The target was a DUF2383 domain-containing protein from Candidatus Avoscillospira.

Target sequence: MQEDTLNLLADCSAGIKMALSTIDGILPGVQDHTLRQKLKDSVSTHHRIQDETLSMLQALGGSDKEPSAMAKSMSWLKTNTKMALGDDTTAAYLVADGCDMGVKSLCRSRNRYPAAQKEAKSIAEQLIDCEEKLSASMRPFL

Starting minibinder sequence: SPLRDFFRALLRFFRRLGLDGFGFLLRQLRFFSRNLPEPERRRFRRKMQREEERVRRVARRTGDPDVIQDAAADALEDLFAELIALRRAASS

Modelled complex:
């Protein structure tokens, strides 16, 4: 019960960090103003959901133990993004495909933790919606 | 290496989807390689296919997800580093 809640919130936190890290890594290479703004808008939404997720984790005595290896990995990606991506279409393809994979992963997590509290399930639904909207907003740039 | 650690983190994040995480990353590399000149693009994509087959053989031999993820991360690191090198050569 509380274990399901903590596990679902941990999966949400990991998904948010992955999305934020990916966007942060590719953003310097994005040239189109509209594409850049859509990514930045999604960053804001992810941060709001992150704050709610971390607040609930803290209230339940859970911890968000993300290793610094993720931060170092994203720093390396930022340095090499220009050579890896090459253009805005590549960035949009990566984000759209990653969001679709992220939705599938979050749905499986939600199904695995059916006894999670309503508030944690609401966070997961907000995150799924966020990923679906981000994916849709990338499609004009494919 | 930081690149290997990045791919392992991604594969761990998608671990509930089996090898779909590895498949996702290969799709990205295939898409990233679309603008390479021939014969480099064909050669790179053949290497991708060989690495995919190697990781699948590892997955058939063992049920240990850590062994599978290590093999996948190694393949992705090698492929990504080669892609970057090829793109630098093409832009020079």
């Amino acid at each position: 019960m509380q274990e399901d809640t903590l596990n679902l919130l941990a999966d949400c936190s990991a998904g948010i960090k992955m999305a934020l890290s990916t966007i942060d890594g590719i953003l310097p290479g994005v040239q189109d103003h509209t594409l850049r703004q859509k990514l930045k808008d999604s960053v804001s939404t992810h941060h709001r959901i992150q704050d709610e997720t971390l607040s609930m984790l803290q209230a339940l005595g859970g911890s968000d133990k993300e290793p610094s290896a993720m931060a170092k990995s994203m720093s390396w990606l930022k340095t090499n993004t220009k050579m890896a991506l090459g253009d805005d279409t590549t960035a949009a393809y990566l984000v759209a495909d990653g969001c679709d994979m992220g939705v599938k992963s979050l749905c499986r997590s939600r199904n695995r933790y059916p006894a999670a509290q309503k508030e944690a399930k609401s966070i997961a639904e907000q995150l799924i919606d966020c990923e679906e909207k981000l994916s849709a907003s990338m499609r004009p740039f494919l | 290496s930081p690149l290997r650690d990045f791919f392992r983190a991604l594969l761990r994040f998608f671990r509930r989807l089996g090898l779909d995480g590895f498949g996702f990353l290969l799709r990205q590399l295939r898409f990233f390689s679309r603008n390479l000149p021939e014969p480099e693009r064909r050669r790179f994509r053949r290497k991708m296919q060989r690495e995919e087959e190697r990781v699948r053989r590892v997955a058939r031999r063992t049920g240990d997800p850590d062994v599978i993820q290590d093999a996948a991360a190694d393949a992705l690191e090698d492929l990504f580093a080669e892609l970057i090198a090829l793109r630098r050569a093409a832009s020079s």

All structures and outcomes below were predicted by computation, and none was tested experimentally.

The first step made L17M+Q28Y in the binder. Leu17, in a loop, lay against the target's Met101, Lys104, Ser105 and Arg108, while Gln28, in helix 2, touched Tyr93 and Leu94 and hydrogen-bonded to Asp97. The variant was expected to bind less tightly than the starting design. Met17 kept all of leucine's partners, but Tyr28 kept only Leu94, so the lost hydrogen bond may have contributed.

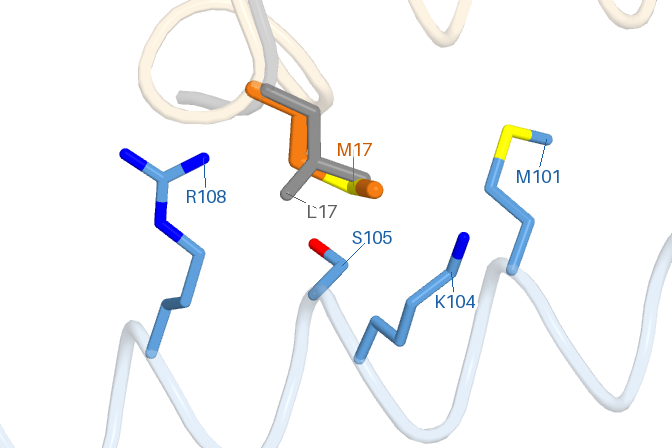
L17M beside the target's Met101, Lys104, Ser105 and Arg108, with the old side chain gray, the new one orange and target residues blue. Each close-up shows one of several predicted models, with close polar atoms joined by dashes; the text follows the consensus of the predictions, so the two can differ.

Next came D20V+R87M. The binder's Asp20, in helix 2, grazed the target's Met101, and Arg87, in helix 4, rested on Met83 and hydrogen-bonded to its backbone. The pair left a much weaker predicted binder. No reliable bound arrangement emerged, so the effect could not be traced to particular contacts.

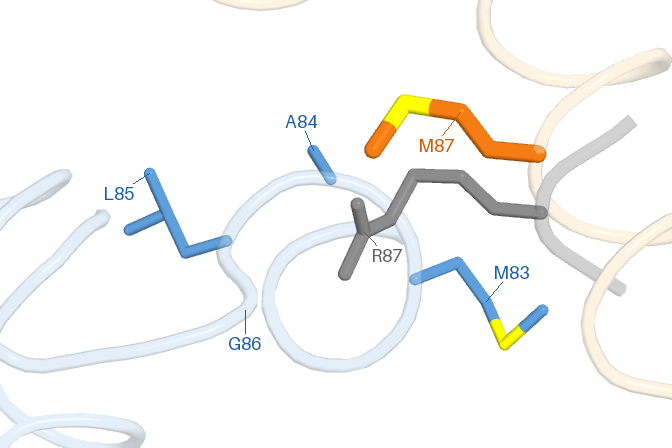
R87M near the target's Met83, Ala84, Leu85 and Gly86.

Step three combined F24Y+R87M, again replacing the arginine at the target's Met83. Phe24, in helix 2, covered the target's Asp97, Gly98 and Met101. Compared with the running best, the pair was predicted to reduce affinity. Tyr24 kept the same neighbors, while Met87 moved to Ala84. Methionine cannot reproduce arginine's side-chain hydrogen bonding, a possible cost, though the added tyrosine hydroxyl might also have mattered.

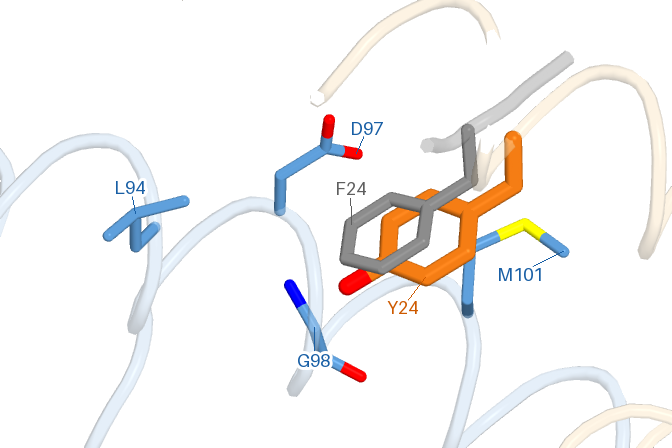
F24Y beside the target's Leu94, Asp97, Gly98 and Met101.

P2I changed the start of helix 1, where Pro2 touched the target's Trp76 and made a backbone hydrogen bond with Ser73. Predicted binding came out far worse than for the running best, and the complex could not be modelled with confidence. Proline often suits a helix's first turn, so its rigidity may have helped position this end.

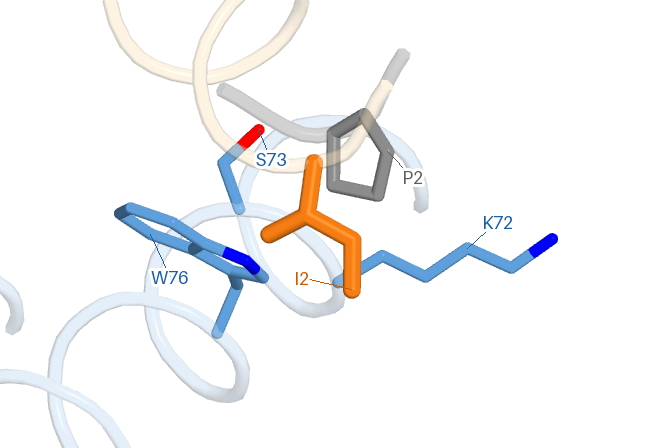
P2I, laid onto the earlier design's pose, near the target's Lys72, Ser73 and Trp76.

In L3I+F32H, the outgoing residues were Leu3 of helix 1, against the target's Trp76, and Phe32 of helix 2, against Leu85 and Thr90. This variant was expected to bind less tightly than the running best. Ile3 still reached Trp76, but His32 only brushed Leu85, Thr90 and Leu94, and helix 4 lost several contacts. A polar ring may have suited this largely hydrophobic patch poorly.

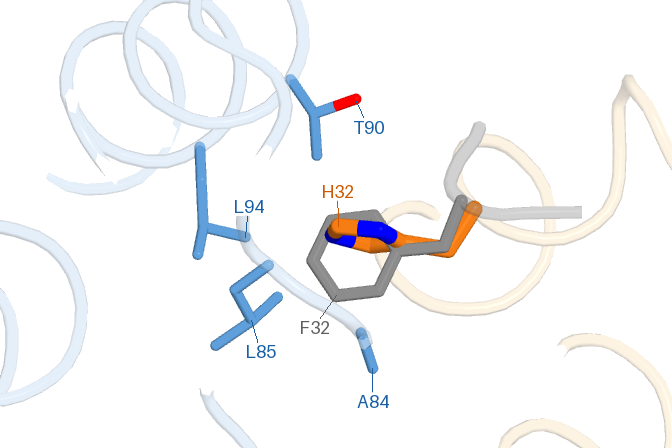
F32H near the target's Ala84, Leu85, Thr90 and Leu94.

F31I replaced a helix 2 ring that lay across the target's Thr89, Thr90 and Tyr93. It left the binder weaker in the prediction. Ile31 touched Tyr93 and Leu94 but neither threonine, and the binder's Phe32 also lost Thr90. Isoleucine branches close to the backbone, which may have fitted this helical position badly.

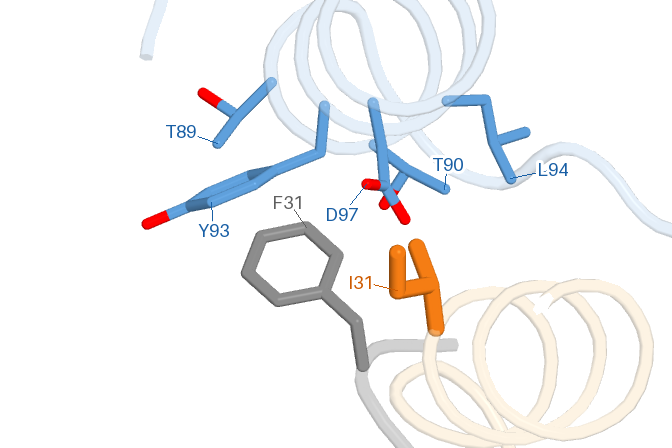
F31I among the target's Thr89, Thr90, Tyr93, Leu94 and Asp97.

F31L exchanged the same ring, on the target's Thr89, Thr90 and Tyr93, for leucine. Compared with the running best, it was predicted to roughly preserve affinity, and it was not kept. Leu31 retained Thr90, and the binder's Phe32 gained Leu94. An aromatic ring therefore seemed dispensable, provided the replacement had a suitable shape.

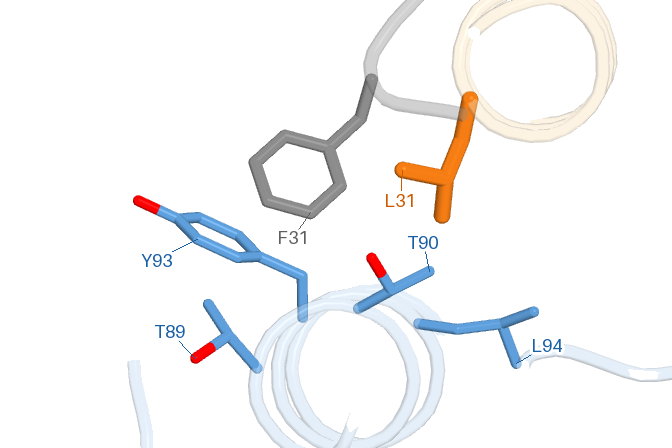
F31L beside the target's Thr89, Thr90, Tyr93 and Leu94.

Step eight was D5Y+R87P. Asp5, in helix 1, skimmed the target's Ser73, and Arg87 held its hydrogen bond to Met83. The computed binding was worse than that of the running best. Tyr5 reached the target's Ala69, but Pro87 had no lasting contact, and the binder's Gln28 lost its bond to Asp97. Proline may also have distorted helix 4.

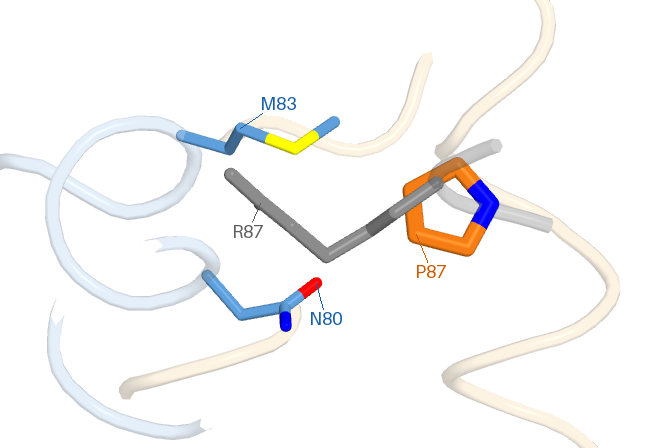
R87P, with the old binder laid onto the new pose, near the target's Asn80 and Met83.

F6L+F31W altered both Phe31, on its threonine and tyrosine patch, and Phe6 of helix 1, which touched the target's Ser73, Met74 and Leu77 and made a backbone hydrogen bond with Ser73. The variant was expected to bind far less tightly than the running best. It yielded no dependable complex. Tryptophan may have been too bulky, but its effect could not be separated from that of Leu6.

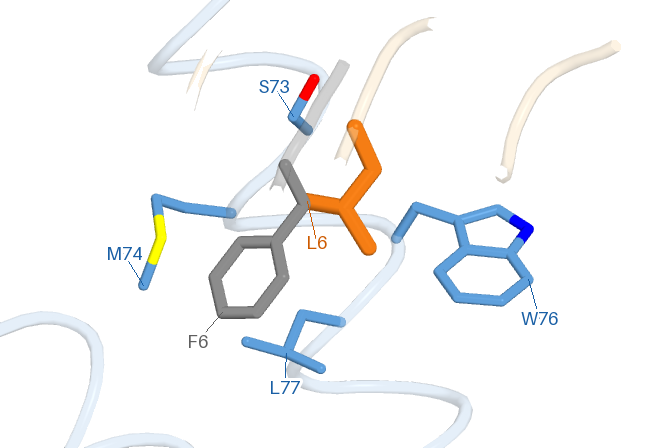
F6L near the target's Ser73, Met74, Trp76 and Leu77.

F32L+I84L introduced two leucines. Phe32 had rested on the target's Leu85 and Thr90, and Ile84, in helix 4, on Trp76 and Met83. The pair left a stronger predicted binder and became the running best. Leu32 kept Leu85, Leu84 only grazed Asn80 and Ala84, and the binder's Phe14 gained Ser105. These sparser local contacts did not explain the gain, although leucine's preference for helices might have helped.

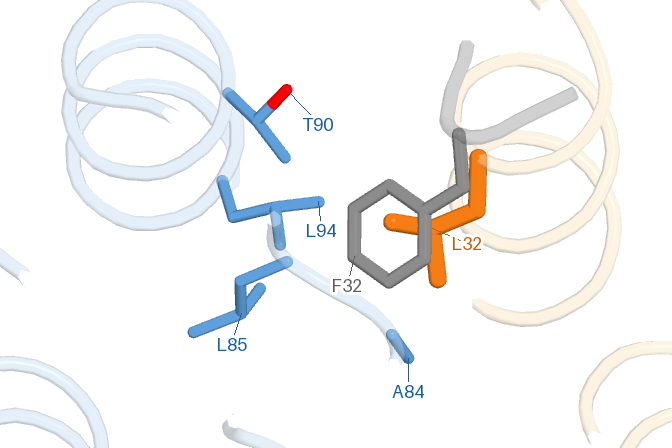
F32L near the target's Ala84, Leu85, Thr90 and Leu94.

D5E lengthened an acidic side chain that made only glancing contact with the target's Ser73. It was predicted to leave affinity about level with the running best and was set aside. Glu5 remained just as peripheral, which probably explained the indifference, although the binder's Arg87 regained a hydrogen bond to Met83 lost in the previous step.

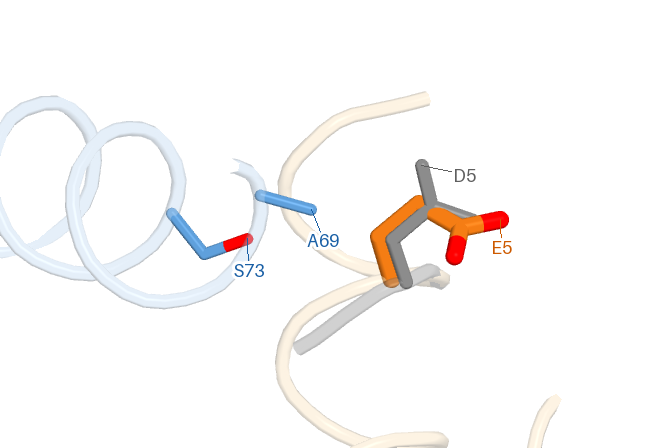
D5E near the target's Ala69 and Ser73.

Step twelve made R16H+F31L. Arg16, in the binder's loop, formed a salt bridge with the target's Asp11, hydrogen-bonded to Arg108 and Tyr113, and lay against Ser109 and the like-charged Arg112. Phe31 touched Thr90 and Tyr93. Predicted binding came out better, and both substitutions were carried forward. His16 hydrogen-bonded to Asp11 and Arg112 and kept the backbone bond to Arg108, while Leu31 added Leu94. A mostly neutral histidine plausibly eased charge repulsion. F31L alone had made little difference, but on an earlier design, so the credit remained uncertain.

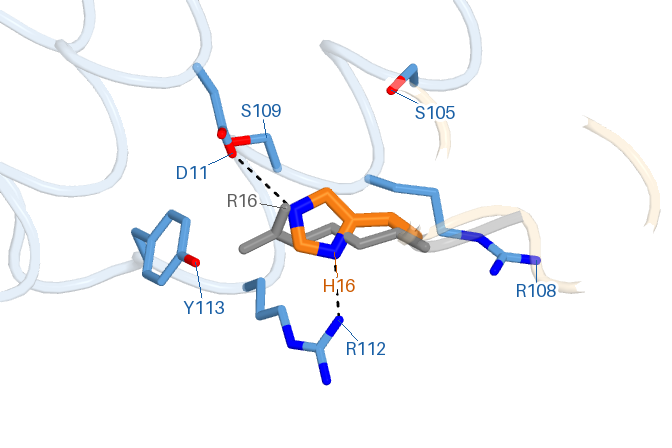
R16H among the target's Asp11, Ser105, Arg108, Ser109, Arg112 and Tyr113.

H16V+F80Y replaced that histidine, bonded to the target's Asp11, Arg108 and Arg112, along with Phe80 of helix 4, which touched Trp76. The variant was expected to bind much less tightly than the running best. Tyr80 kept Trp76 and added a hydrogen bond to Thr81, but Val16 retained only its backbone bond to Arg108, and the binder's Phe13 lost Gly102 and Ser105. A small nonpolar residue probably served this charged patch poorly.

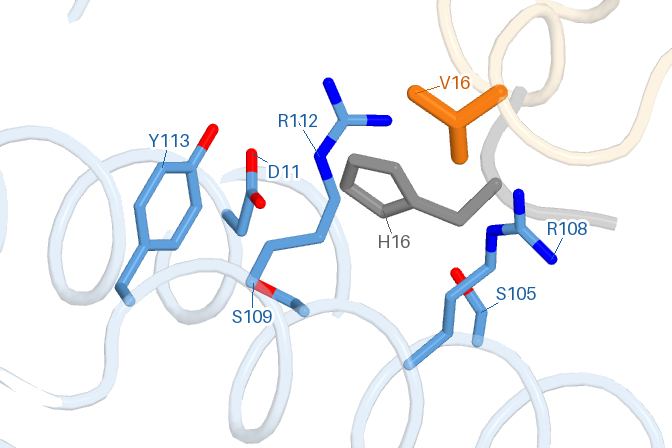
H16V near the target's Asp11, Ser105, Arg108, Ser109, Arg112 and Tyr113.

L10V shortened a helix 1 side chain that rested on the target's Met18. It left the binder stronger in the prediction and joined the running best. Val10 still touched Met18, and the contacts offered no explanation. The smaller residue might simply have let the helix sit more comfortably.

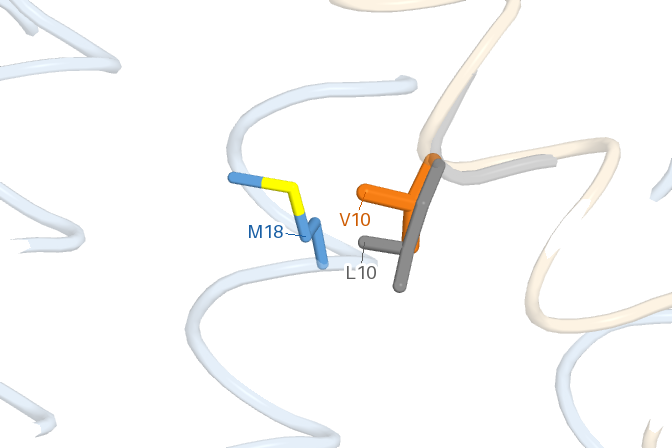
L10V beside the target's Met18.

L17D+F24S changed the binder's Leu17, against the target's Lys104, Ser105 and Arg108, and Phe24, over Asp97, Gly98 and Met101. Compared with the running best, the pair was predicted to reduce affinity sharply. Neither new residue held a stable contact, even though aspartate might have paired with the basic side chains. This stretch of target helix apparently needed hydrophobic cover.

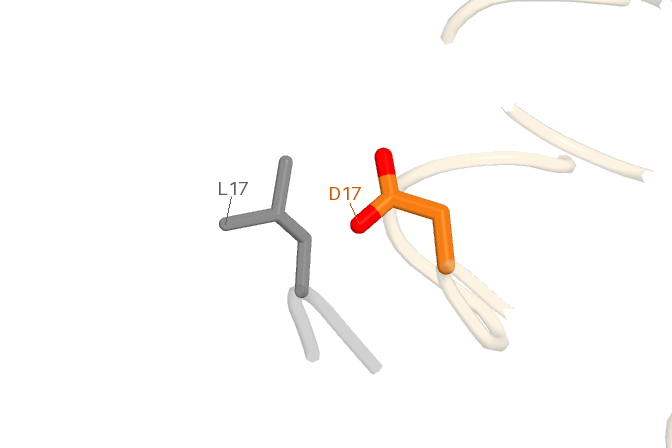
L17D, with the old binder laid onto the new pose and no target residue close enough to draw.

F13Y+H16R followed. Phe13, in helix 1, nestled among the target's Ala14, Gly15, Met18, Gly102, Ser105 and Leu106, while His16 engaged Arg108, Ser109 and Arg112. Computed binding was about equivalent, so the running best stood. Tyr13 kept only Ala14, Gly15 and Met18. Arg16 recovered its bonds to Asp11 and Tyr113, while the binder's Arg15 lost its salt bridge to Asp11. Gains and losses may have cancelled, and arginine evidently remained workable here.

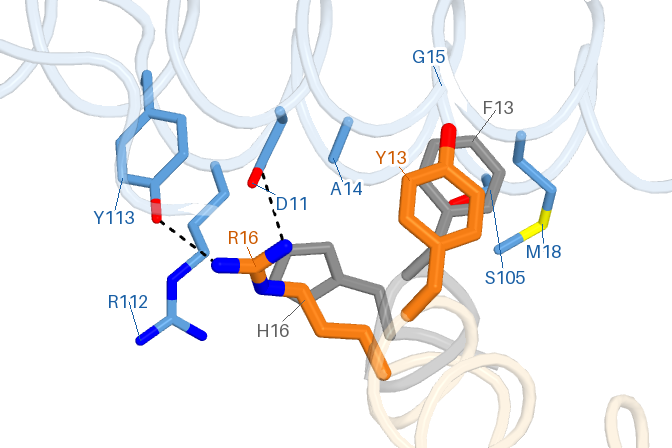
F13Y+H16R near the target's Asp11, Ala14, Gly15, Met18, Ser105, Arg112 and Tyr113.

F6H+F80A exchanged two phenylalanines: Phe6, on the target's Met70, Ser73 and Leu77, and Phe80, now on Leu77. The variant was expected to bind about as well as the running best and was not adopted. His6 hydrogen-bonded to Ser73, and Ala80 touched Trp76. The new polar contact may have offset lost packing, suggesting that neither phenylalanine was essential.

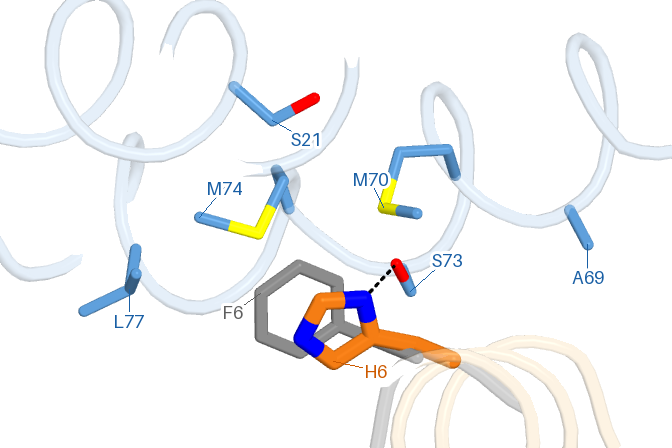
F6H near the target's Ser21, Ala69, Met70, Ser73, Met74 and Leu77.

R4K replaced a helix 1 arginine that had no persistent contact with the target. It left an about equally good predicted binder and was not retained. Lys4 also stayed clear of the target, and conserving the charge away from the interface probably changed little.

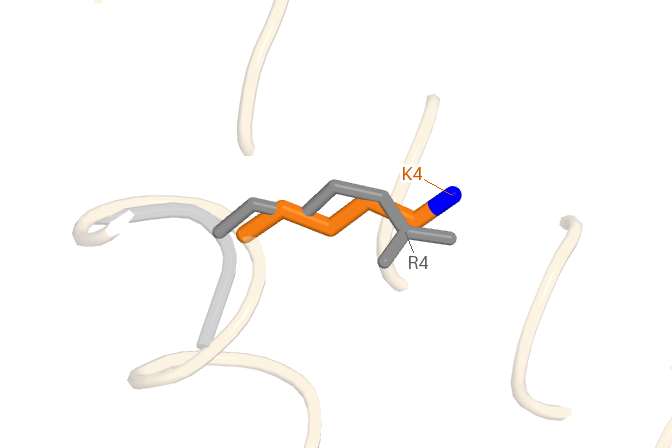
R4K, with no target residue close enough to draw.

The best design overall carried L10V+R16H+F31L+F32L+I84L. It had a confidently modelled interface and was predicted to bind far better than the start.

Final sequence: SPLRDFFRAVLRFFRHLGLDGFGFLLRQLRLLSRNLPEPERRRFRRKMQREEERVRRVARRTGDPDVIQDAAADALEDLFAELLALRRAASS

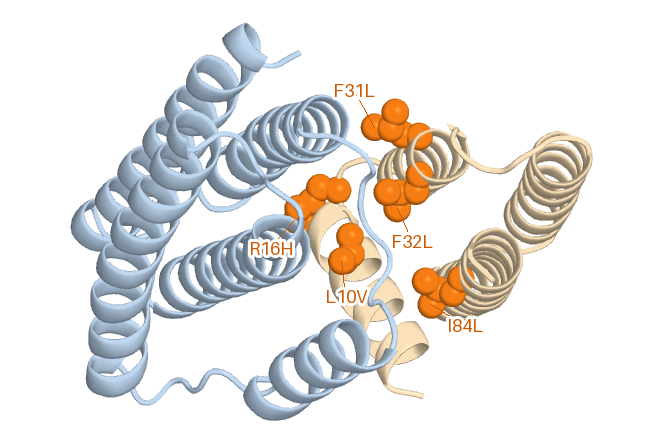
The final complex, with the target pale blue, the binder pale orange and side chains that differ from the start as orange spheres.

The predictions favored a hydrophobic center: the binder's Val10, Phe13 and Phe14 around the target's Met18, and Leu17 and Phe24 along the target helix from Asp97 to Arg108. They favored leucine at binder position 31, against Thr90, Tyr93 and Leu94, and at 32 and 84, near Met83. At the edges they favored hydrogen-bonding side chains, with histidine or arginine at 16 facing the target's Asp11 and Arg112, and arginine at 87 beside Met83. The binder's Arg15, Arg27 and Arg34 formed modelled salt bridges with Asp11, Asp97 and Asp87, respectively, but were never varied.

The clearest substitutions to avoid were P2I and F31I, each unfavorable alone. With less certainty, because they came in pairs, the predictions also disfavored small polar residues at binder positions 17 and 24, valine at 16, tyrosine at 28, tryptophan at 31, histidine at 32 and removal of Arg87.